Changing a minibinder against a Paenibacillus DUF4183 protein

The target is a DUF4183 domain-containing protein from Paenibacillus, or possibly one domain of it.

Target sequence: MAISLVFPYSQAPGVGQGYYVAQDPLGTRGVVTVASTAGPVHLVITRYNAPTFEFTVPAGTTFSVSIGNVQTIGLLALGAPITGVLYYLIEA

Starting binder: YEFLDNLKLFVNVRIEDEDDSVDIEIRINNTGGSIETIKKIFASVIESVKNYKKIKLYLKLSAMSDKDKKEIFDWAKKYLKKEGIKDFELEQ

Here is the predicted structure of the unmutated complex.
């Protein structure tokens, strides 16, 4: 059974926000999606026993990444405010 | 919501990594985004994984003209070679 999480976001410049922390000590596997309306948004995915991935998602872009060992999912606004929706579809 | 109507570029990435190796599939469907935006997000994905010792990359472009595809593929080949990534396939 898959779990789907939905986080509408609106963050001021310079603000970082965590949206998901895995409850499983080995992390979760799934598809992280950022639908970036205003941006660019800096997507940061930390992982258990694996490298952190960081992506810059420009405004007007829906970016999805299928990835394993997810520990945390966060979004960082750098020089401009960001607005959009973060999705995490967790594979069971 | 009006912000969803501004999403014109869809990028789907699949990352499978093990130890110091990574296999990356990037699929881009461009219904209205600019070529410059596509280059930025492609570069962002490469920057996220460039420290792996063995990288295999696949890129597929959809919903754009043959001229735009050629421009992006030609640019991507140069970019990947500059970054030292030799094992790649560009699906035409």
């Amino acid at each position: 059974m898959a779990i789907s999480l939905v986080f509408p976001y609106s963050q001021a410049p310079g603000v970082g926000q965590g949206y998901y922390v895995a409850q499983d000590p080995l992390g979760t596997r799934g598809v992280v999606t950022v639908a970036s309306t205003a941006g660019p948004v800096h997507l940061v995915i930390t992982r258990y026993n694996a490298p952190t991935f960081e992506f810059t998602v420009p405004a007007g872009t829906t970016f999805s990444v299928s990835i394993g060992n997810v520990q945390t999912i966060g979004l960082l606004a750098l020089g401009a405010p960001i607005t959009g929706v973060l999705y995490y579809l967790i594979e069971a | 919501y009006e912000f969803l109507d501004n999403l014109k570029l869809f990028v789907n990435v699949r990352i499978e990594d093990e130890d110091d190796s990574v296999d990356i599939e990037i699929r881009i469907n461009n219904t209205g985004g600019s070529i410059e935006t596509i280059k930025k997000i492609f570069a962002s994905v490469i920057e996220s994984v460039k420290n792996y010792k063995k990288i295999k990359l696949y890129l597929k472009l959809s919903a754009m003209s043959d001229k735009d595809k050629k421009e992006i593929f030609d640019w991507a080949k140069k970019y990947l070679k500059k970054e030292g990534i030799k094992d790649f396939e560009l699906e035409q």

All structures and binding effects described here are computed predictions rather than experimental measurements.

The starting binder is the current lead. What happens when it receives V11E, R14L and E16D?

Result: The mutant is predicted to bind much worse, with no reliable placement on the target. In the lead, the binder's first strand pairs with a target strand. Its Val11 makes backbone hydrogen bonds to target Thr62 and Ser64 and rests against Phe63, while Arg14 touches target Ser66 and Glu16 forms a salt bridge with target Arg29. Putting a charged glutamate against an aromatic ring is a plausible cause.

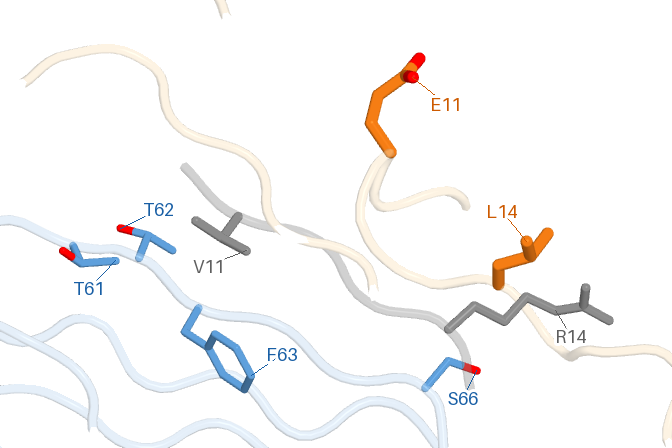
V11E and R14L, laid onto the earlier pose near target Thr62, Phe63 and Ser66, with old side chains gray, new ones orange and target residues blue. The close-ups each come from a single predicted structure, whose polar contacts are dashed; the text counts only contacts that most of the models share.

How does the current lead respond to L7K, L9N, I15K and S48L?

Result: These changes are predicted to be very harmful, and no dependable pose emerges. Binder Ile15, on the first strand, normally nestles against target Phe53, Phe55 and Val65, a greasy patch where lysine's charge would be poorly solvated. Leucine might also crowd target Phe55 where the small Ser48 sits on the binder's first helix.

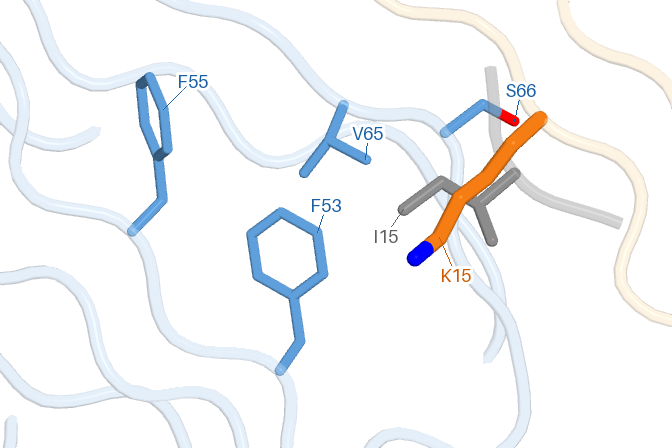
I15K beside target Phe53, Phe55, Val65 and Ser66.

What do L7F, F10M, D17N and V45A do together?

Result: The mutant is far less likely to bind, by the model. In the binder's N-terminal loop, Phe7 reaches beyond target Gly60 to neighbors including Ala35 and Thr62. However, binder Met10 only grazes Thr62, neutral Asn17 loses aspartate's salt bridge to target Arg47, and Ala45 on the helix gives up valine's packing against target Phe55 and Phe63. Extra loop contact apparently cannot offset those losses.

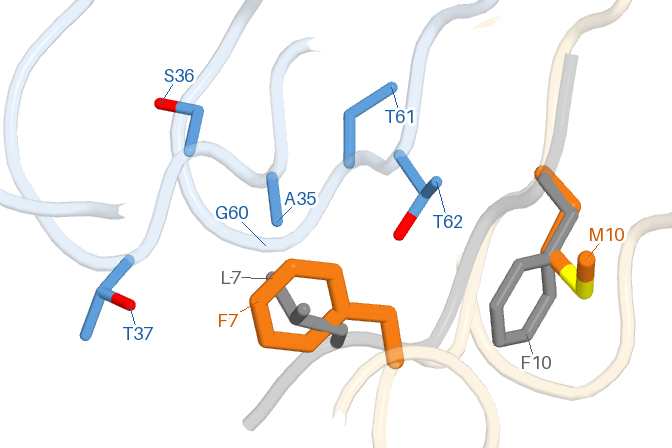
L7F and F10M with target Ala35 to Thr37 and Gly60 to Thr62.

What is the effect of K8N, V11D, I15Y and V49I?

Result: Predicted binding is much worse, and the model cannot settle on a pose. Binder position 11 again brings an acid to target Phe63, and aspartate is also a poor strand former. Tyrosine may be too bulky for binder Ile15's site. Either could contribute, but neither is tested alone.

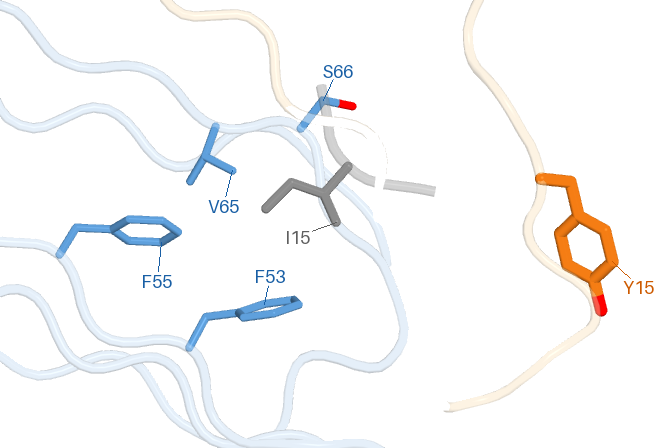
I15Y, laid onto the earlier pose near target Phe53, Phe55 and Val65.

How does a mutant with F3L, L9A, E16G and Y52L fare?

Result: It is predicted to bind far worse. Binder Ala9 keeps a backbone bond to target Thr62 but loses leucine's bond to Gly60 and packing on Thr61. Binder Gly16 cannot pair with target Arg29, and Asp17 switches to that arginine from Arg47. Just past the helix, Leu52 loses tyrosine's hydrogen bond to target Arg47 and contact with Phe53. Both ends of the interface seem to loosen.

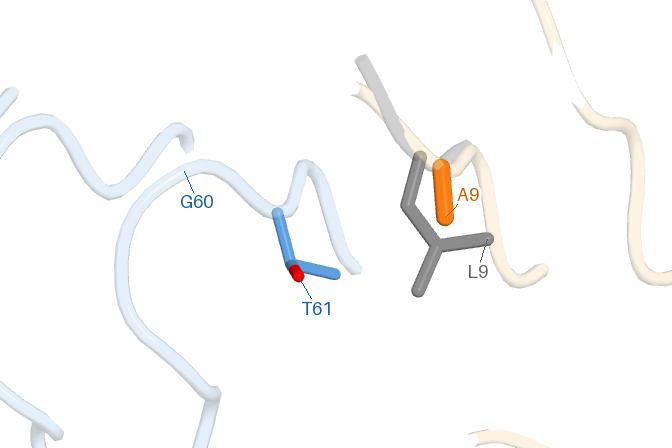
L9A next to target Gly60 and Thr61.

What follows from D17S, V45A and Y52F?

Result: The combination is predicted to be very harmful, leaving no trustworthy pose. Binder Asp17 and Tyr52 both hold target Arg47 in the lead, and these changes remove the charge from one and the hydroxyl from the other. Alanine at binder position 45 also offers less hydrophobic surface, which may compound the loss.

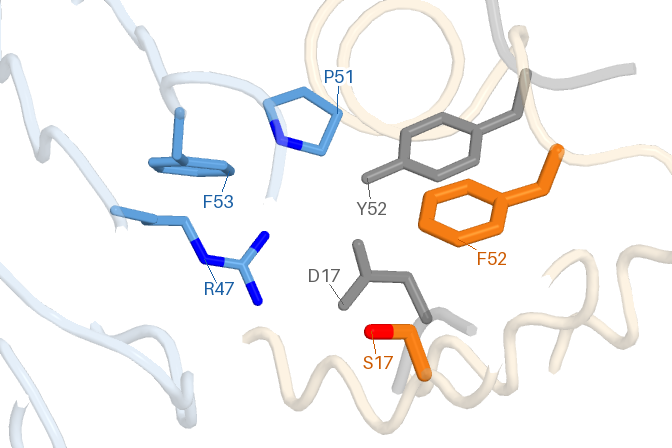
Y52F and D17S around target Arg47, Pro51 and Phe53.

How do V13I, I15L and Y52F compare with the current lead?

Result: This mutant is predicted to bind worse. Binder Ile13 preserves valine's backbone bonds and packing against target Phe63 and Val65. Leu15 keeps target Phe53 but loses Phe55 and Val65, while Phe52 trades target Arg47 and Phe53 for Pro51. Leucine branches farther from the backbone than isoleucine, so shape may matter at binder position 15 as well as hydrophobicity.

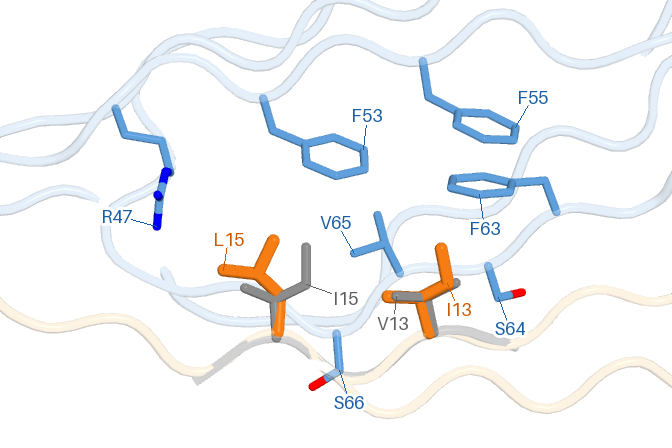
I15L and V13I facing target Phe53, Phe55, Phe63 and Val65.

What happens with F3N, K8F, F10R and E16D?

Result: The mutant is less likely to bind, by the model, and its pose shifts. Binder Phe8 loses the backbone bond to target Gly60, and the shorter Asp16 no longer engages target Arg29. Binder Arg10 merely brushes target Thr62, as Asn3 does the region around target Thr37. Binder Ile15 and Ile41 also lose packing, suggesting a poorer fit overall.

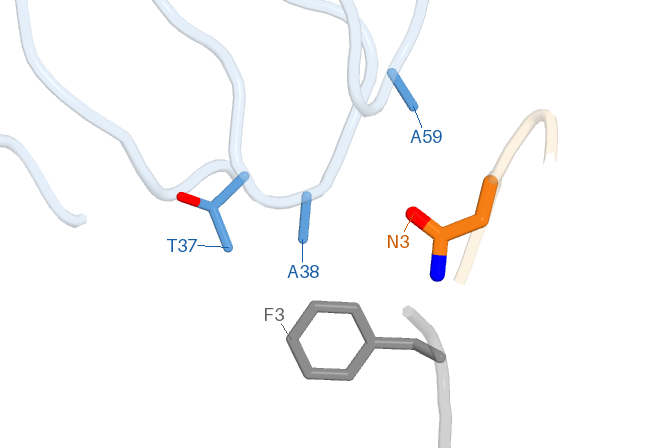
F3N near target Thr37, Ala38 and Ala59, with the old binder laid onto the new pose.

What is the outcome of F3Y, G33A and S48A?

Result: These changes are predicted to be helpful, and all carry forward into the current lead. Binder positions 3 and 33 make no lasting target contact before or after. On the helix, Ala48 loses serine's hydrogen bond to the backbone of target Glu54 but stays against Phe55. Alanine favors helices and suits a nonpolar neighbor, though the contacts alone do not explain the gain.

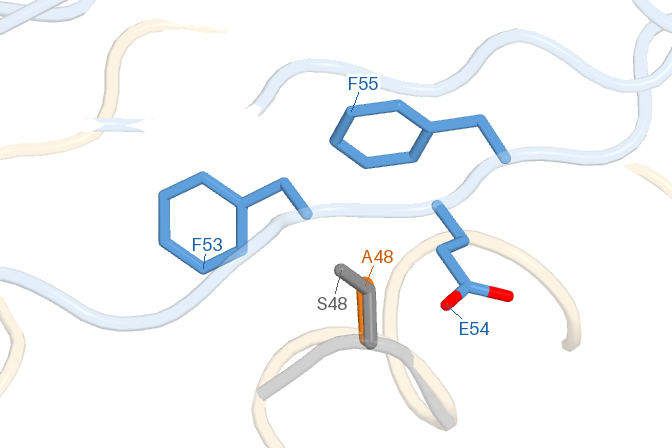
S48A alongside target Phe53, Glu54 and Phe55.

How does the current lead take F10M, E16A and V49A?

Result: Predicted binding is worse. Binder Met10 again makes only a glancing contact with target Thr62, and Ala16 cannot form the salt bridge to target Arg29. Binder position 49 skims target Phe53 with either side chain, while Ala48 moves its contact from Phe55 to Phe53. The lost bridge and the altered helix packing are both possible causes.

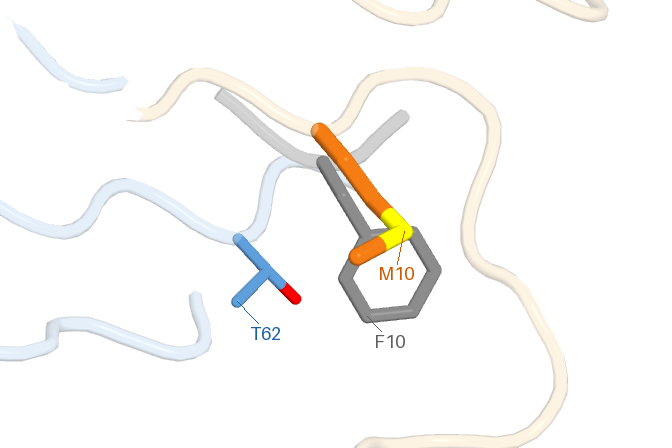
F10M beside target Thr62.

What comes of combining L7F, L9Y, V11G and R14S?

Result: The mutant is much less likely to bind, by the model. Binder Gly11 loses the packing on target Phe63 and the backbone bond to Thr62, and Tyr9 loses its own bond to Thr62. Binder Phe7 leaves target Gly60 for Ser36 and Thr37. Ser14 removes a positive charge near target Arg29 but hardly reaches Ser66. Flexible glycine in mid-strand probably weakens the pairing.

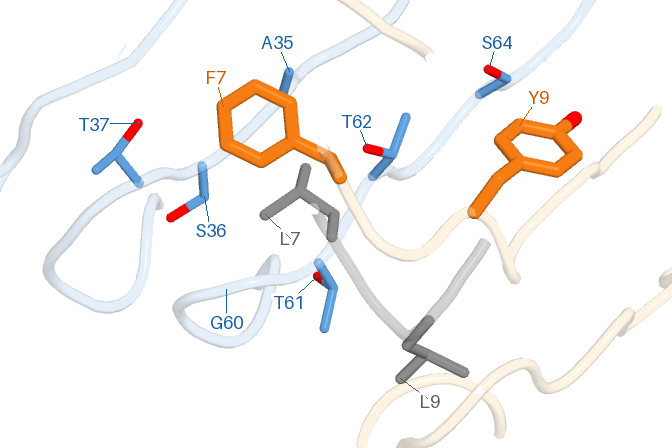
L7F and L9Y near target Ala35 to Thr37 and Gly60 to Thr62.

Where does a mutant with L7I, E16Q, I41E and Y52F stand?

Result: It is predicted to bind worse. On the binder's helix, Glu41 keeps target Pro58 but loses Phe63, whose ring likely prefers a nonpolar partner. Binder Gln16 reduces the salt bridge with target Arg29 to a hydrogen bond, and Phe52 again swaps target Arg47 and Phe53 for Pro51. Binder Ile7 lies along target Gly60 to Thr62.

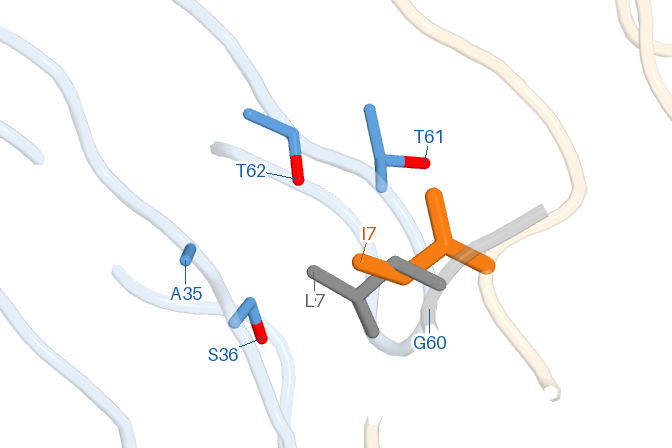
L7I with target Ala35, Ser36 and Gly60 to Thr62.

What do N12T, I41M, V45I and Y52F bring?

Result: The mutant is predicted to bind better and becomes the current lead. Binder Met41, long and flexible, adds target Val57 to Pro58 and Phe63, while Ile45 keeps Phe63 but leaves Phe55. Binder Phe52 gives up the bond to target Arg47 and touches both Pro51 and Phe53. Thr12 stays marginal to target Ser64, although threonine suits strands. Improved hydrophobic fit is a reasonable explanation, with no single change isolated. Y52F also appears in poorer mutants, so its own effect is unclear.

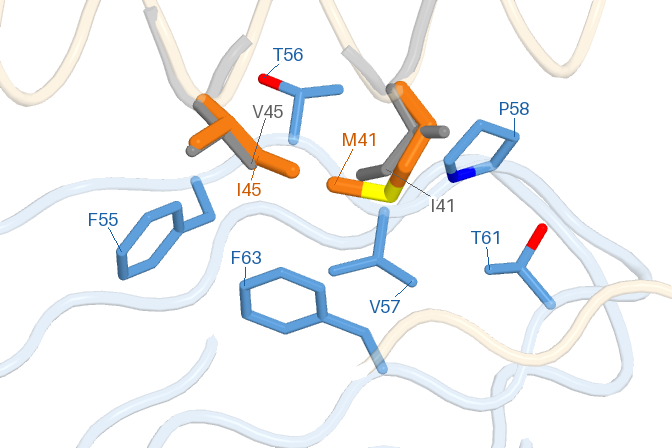
I41M and V45I against target Phe55, Val57, Pro58 and Phe63.

How do K8Y, L9N and T37F affect the current lead?

Result: They are predicted to be very harmful. Binder Tyr8 loses the backbone bond to target Gly60, but Asn9 retains leucine's contacts, and binder Phe37 meets target Pro58 as threonine did. The striking loss is at unchanged binder Met41, which separates from target Val57, Pro58 and Phe63. The bulky ring one helical turn away may displace it.

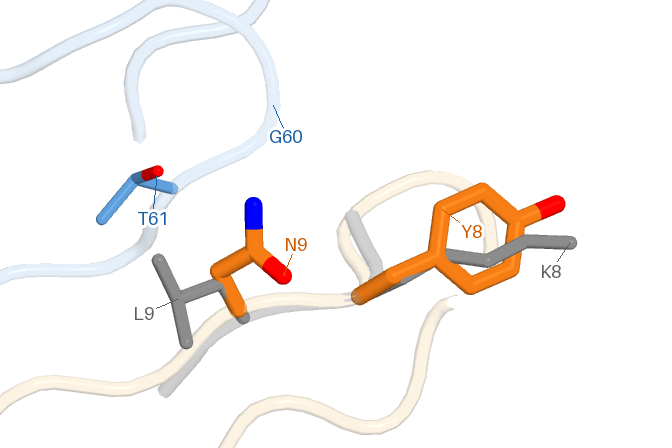
L9N and K8Y by target Gly60 and Thr61.

What difference do T31L, S62T and Y79E make?

Result: They are predicted to be harmless but bring no gain, so the lead stays. These binder positions lie in a loop, the fourth strand and the second helix, respectively. None holds a steady contact with the target before or after, which probably explains the tolerance.

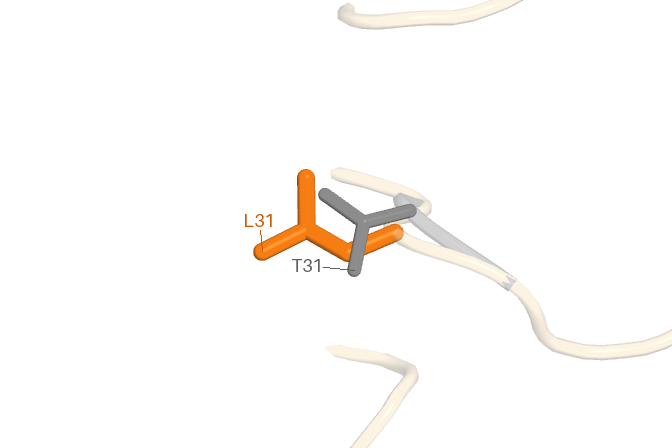
T31L, with no target residue close enough to draw.

What is expected from L4S, F10L and E47N?

Result: Predicted binding is about the same, and the lead is retained. Binder Ser4 replaces faint contacts with target Ala35 and Tyr87 with a backbone bond to target Thr37. Binder Leu10 packs against target Thr62 as phenylalanine did, suggesting that a ring is optional there. Binder position 47 stays out of contact.

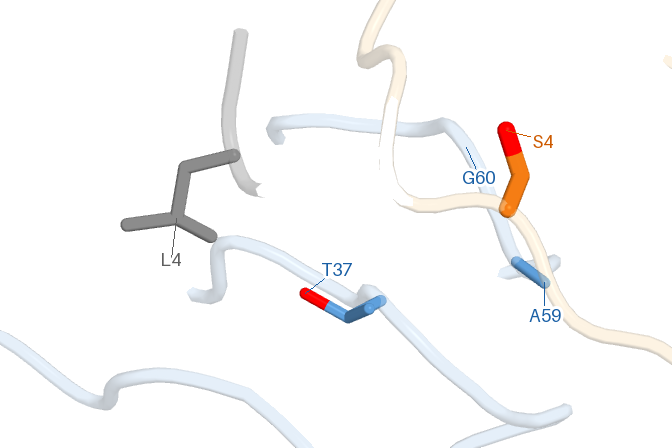
L4S near target Thr37, Ala59 and Gly60, with the old binder laid onto the new pose.

How does the picture look with L7M, V13E, S44A and A48G?

Result: The mutant is predicted to bind much worse and has no credible pose. Binder Glu13 would put a charge against target Phe63 and Val65, where valine and isoleucine both pack. Binder Ala44 cannot make serine's hydrogen bond to the backbone of target Thr56, and Gly48 removes the methyl group facing target Phe55. Burying the charge seems the likeliest problem.

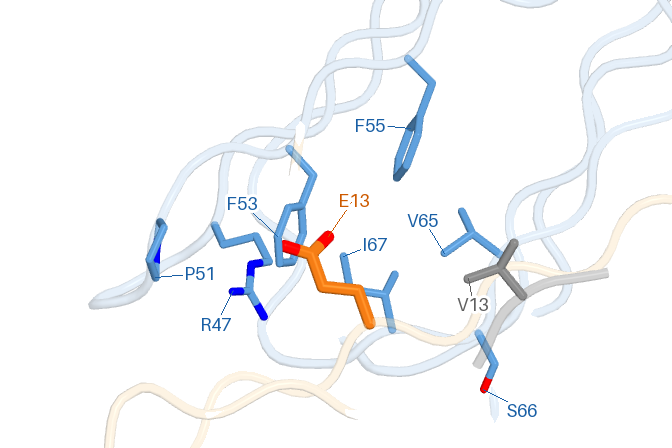
V13E, laid onto the earlier pose near target Phe53, Phe55 and Val65.

What results from Y1D, L4S, L7A and K8P?

Result: The changes are predicted to be harmless, with no advantage, and are not kept. Binder Asp1 loses target Val85, Ser4 makes no steady contact, and Ala7 only skims target Gly60 and Thr62. Binder Pro8 rests on Gly60, while the backbone bonds from positions 8 and 9 to that glycine disappear. The N-terminal loop's contacts therefore seem to contribute little.

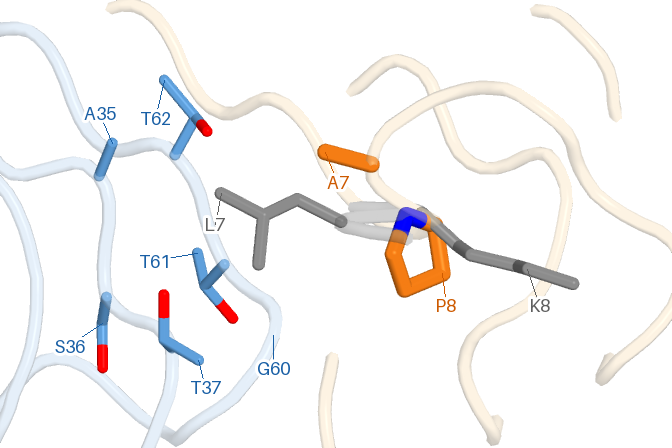
L7A and K8P near target Ala35 to Thr37 and Gly60 to Thr62.

The best design by prediction carries F3Y, N12T, G33A, I41M, V45I, S48A and Y52F. It is predicted to bind better than the starting binder, and its interface is modelled with confidence.

Final binder: YEYLDNLKLFVTVRIEDEDDSVDIEIRINNTGASIETIKKMFASIIEAVKNFKKIKLYLKLSAMSDKDKKEIFDWAKKYLKKEGIKDFELEQ

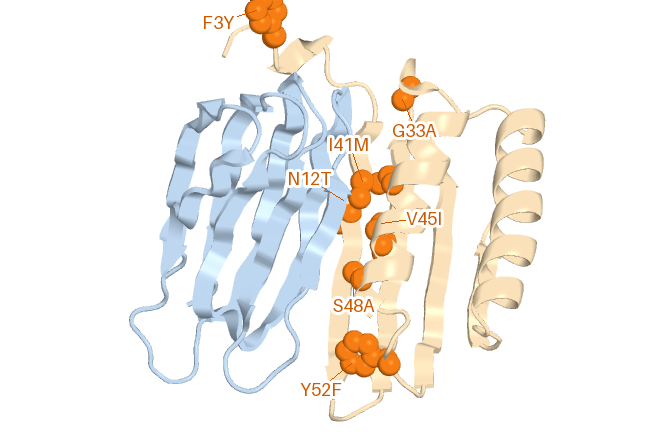
The final complex, with the target pale blue, the binder pale orange and side chains that differ from the start as orange spheres.

The predictions favor a binder strand that pairs with target Thr62, Ser64 and Ser66 and covers the hydrophobic patch of Phe53, Phe55, Phe63 and Val65. The favored strand has leucine at position 9, valine at 11 and 13, and isoleucine at 15, with phenylalanine or leucine at 10. Acids at binder positions 16 and 17 suit target Arg29 and Arg47, although only Asp17 keeps a salt bridge in the final model.

On the binder's helix, the predictions favor methionine at 41 and isoleucine at 45 against target Phe63, serine at 44 beside target Thr56, and a small alanine at 48 against target Phe55. Just beyond, an aromatic residue at 52 covers target Phe53. The N-terminal loop is more forgiving.

Since the changes come in groups, the warnings are inferences too. The predictions argue against charges at binder positions 11, 13, 15 and 41, glycine in the pairing strand, alanine at 45, a bulky ring at 37, and removing the acids at 16 and 17.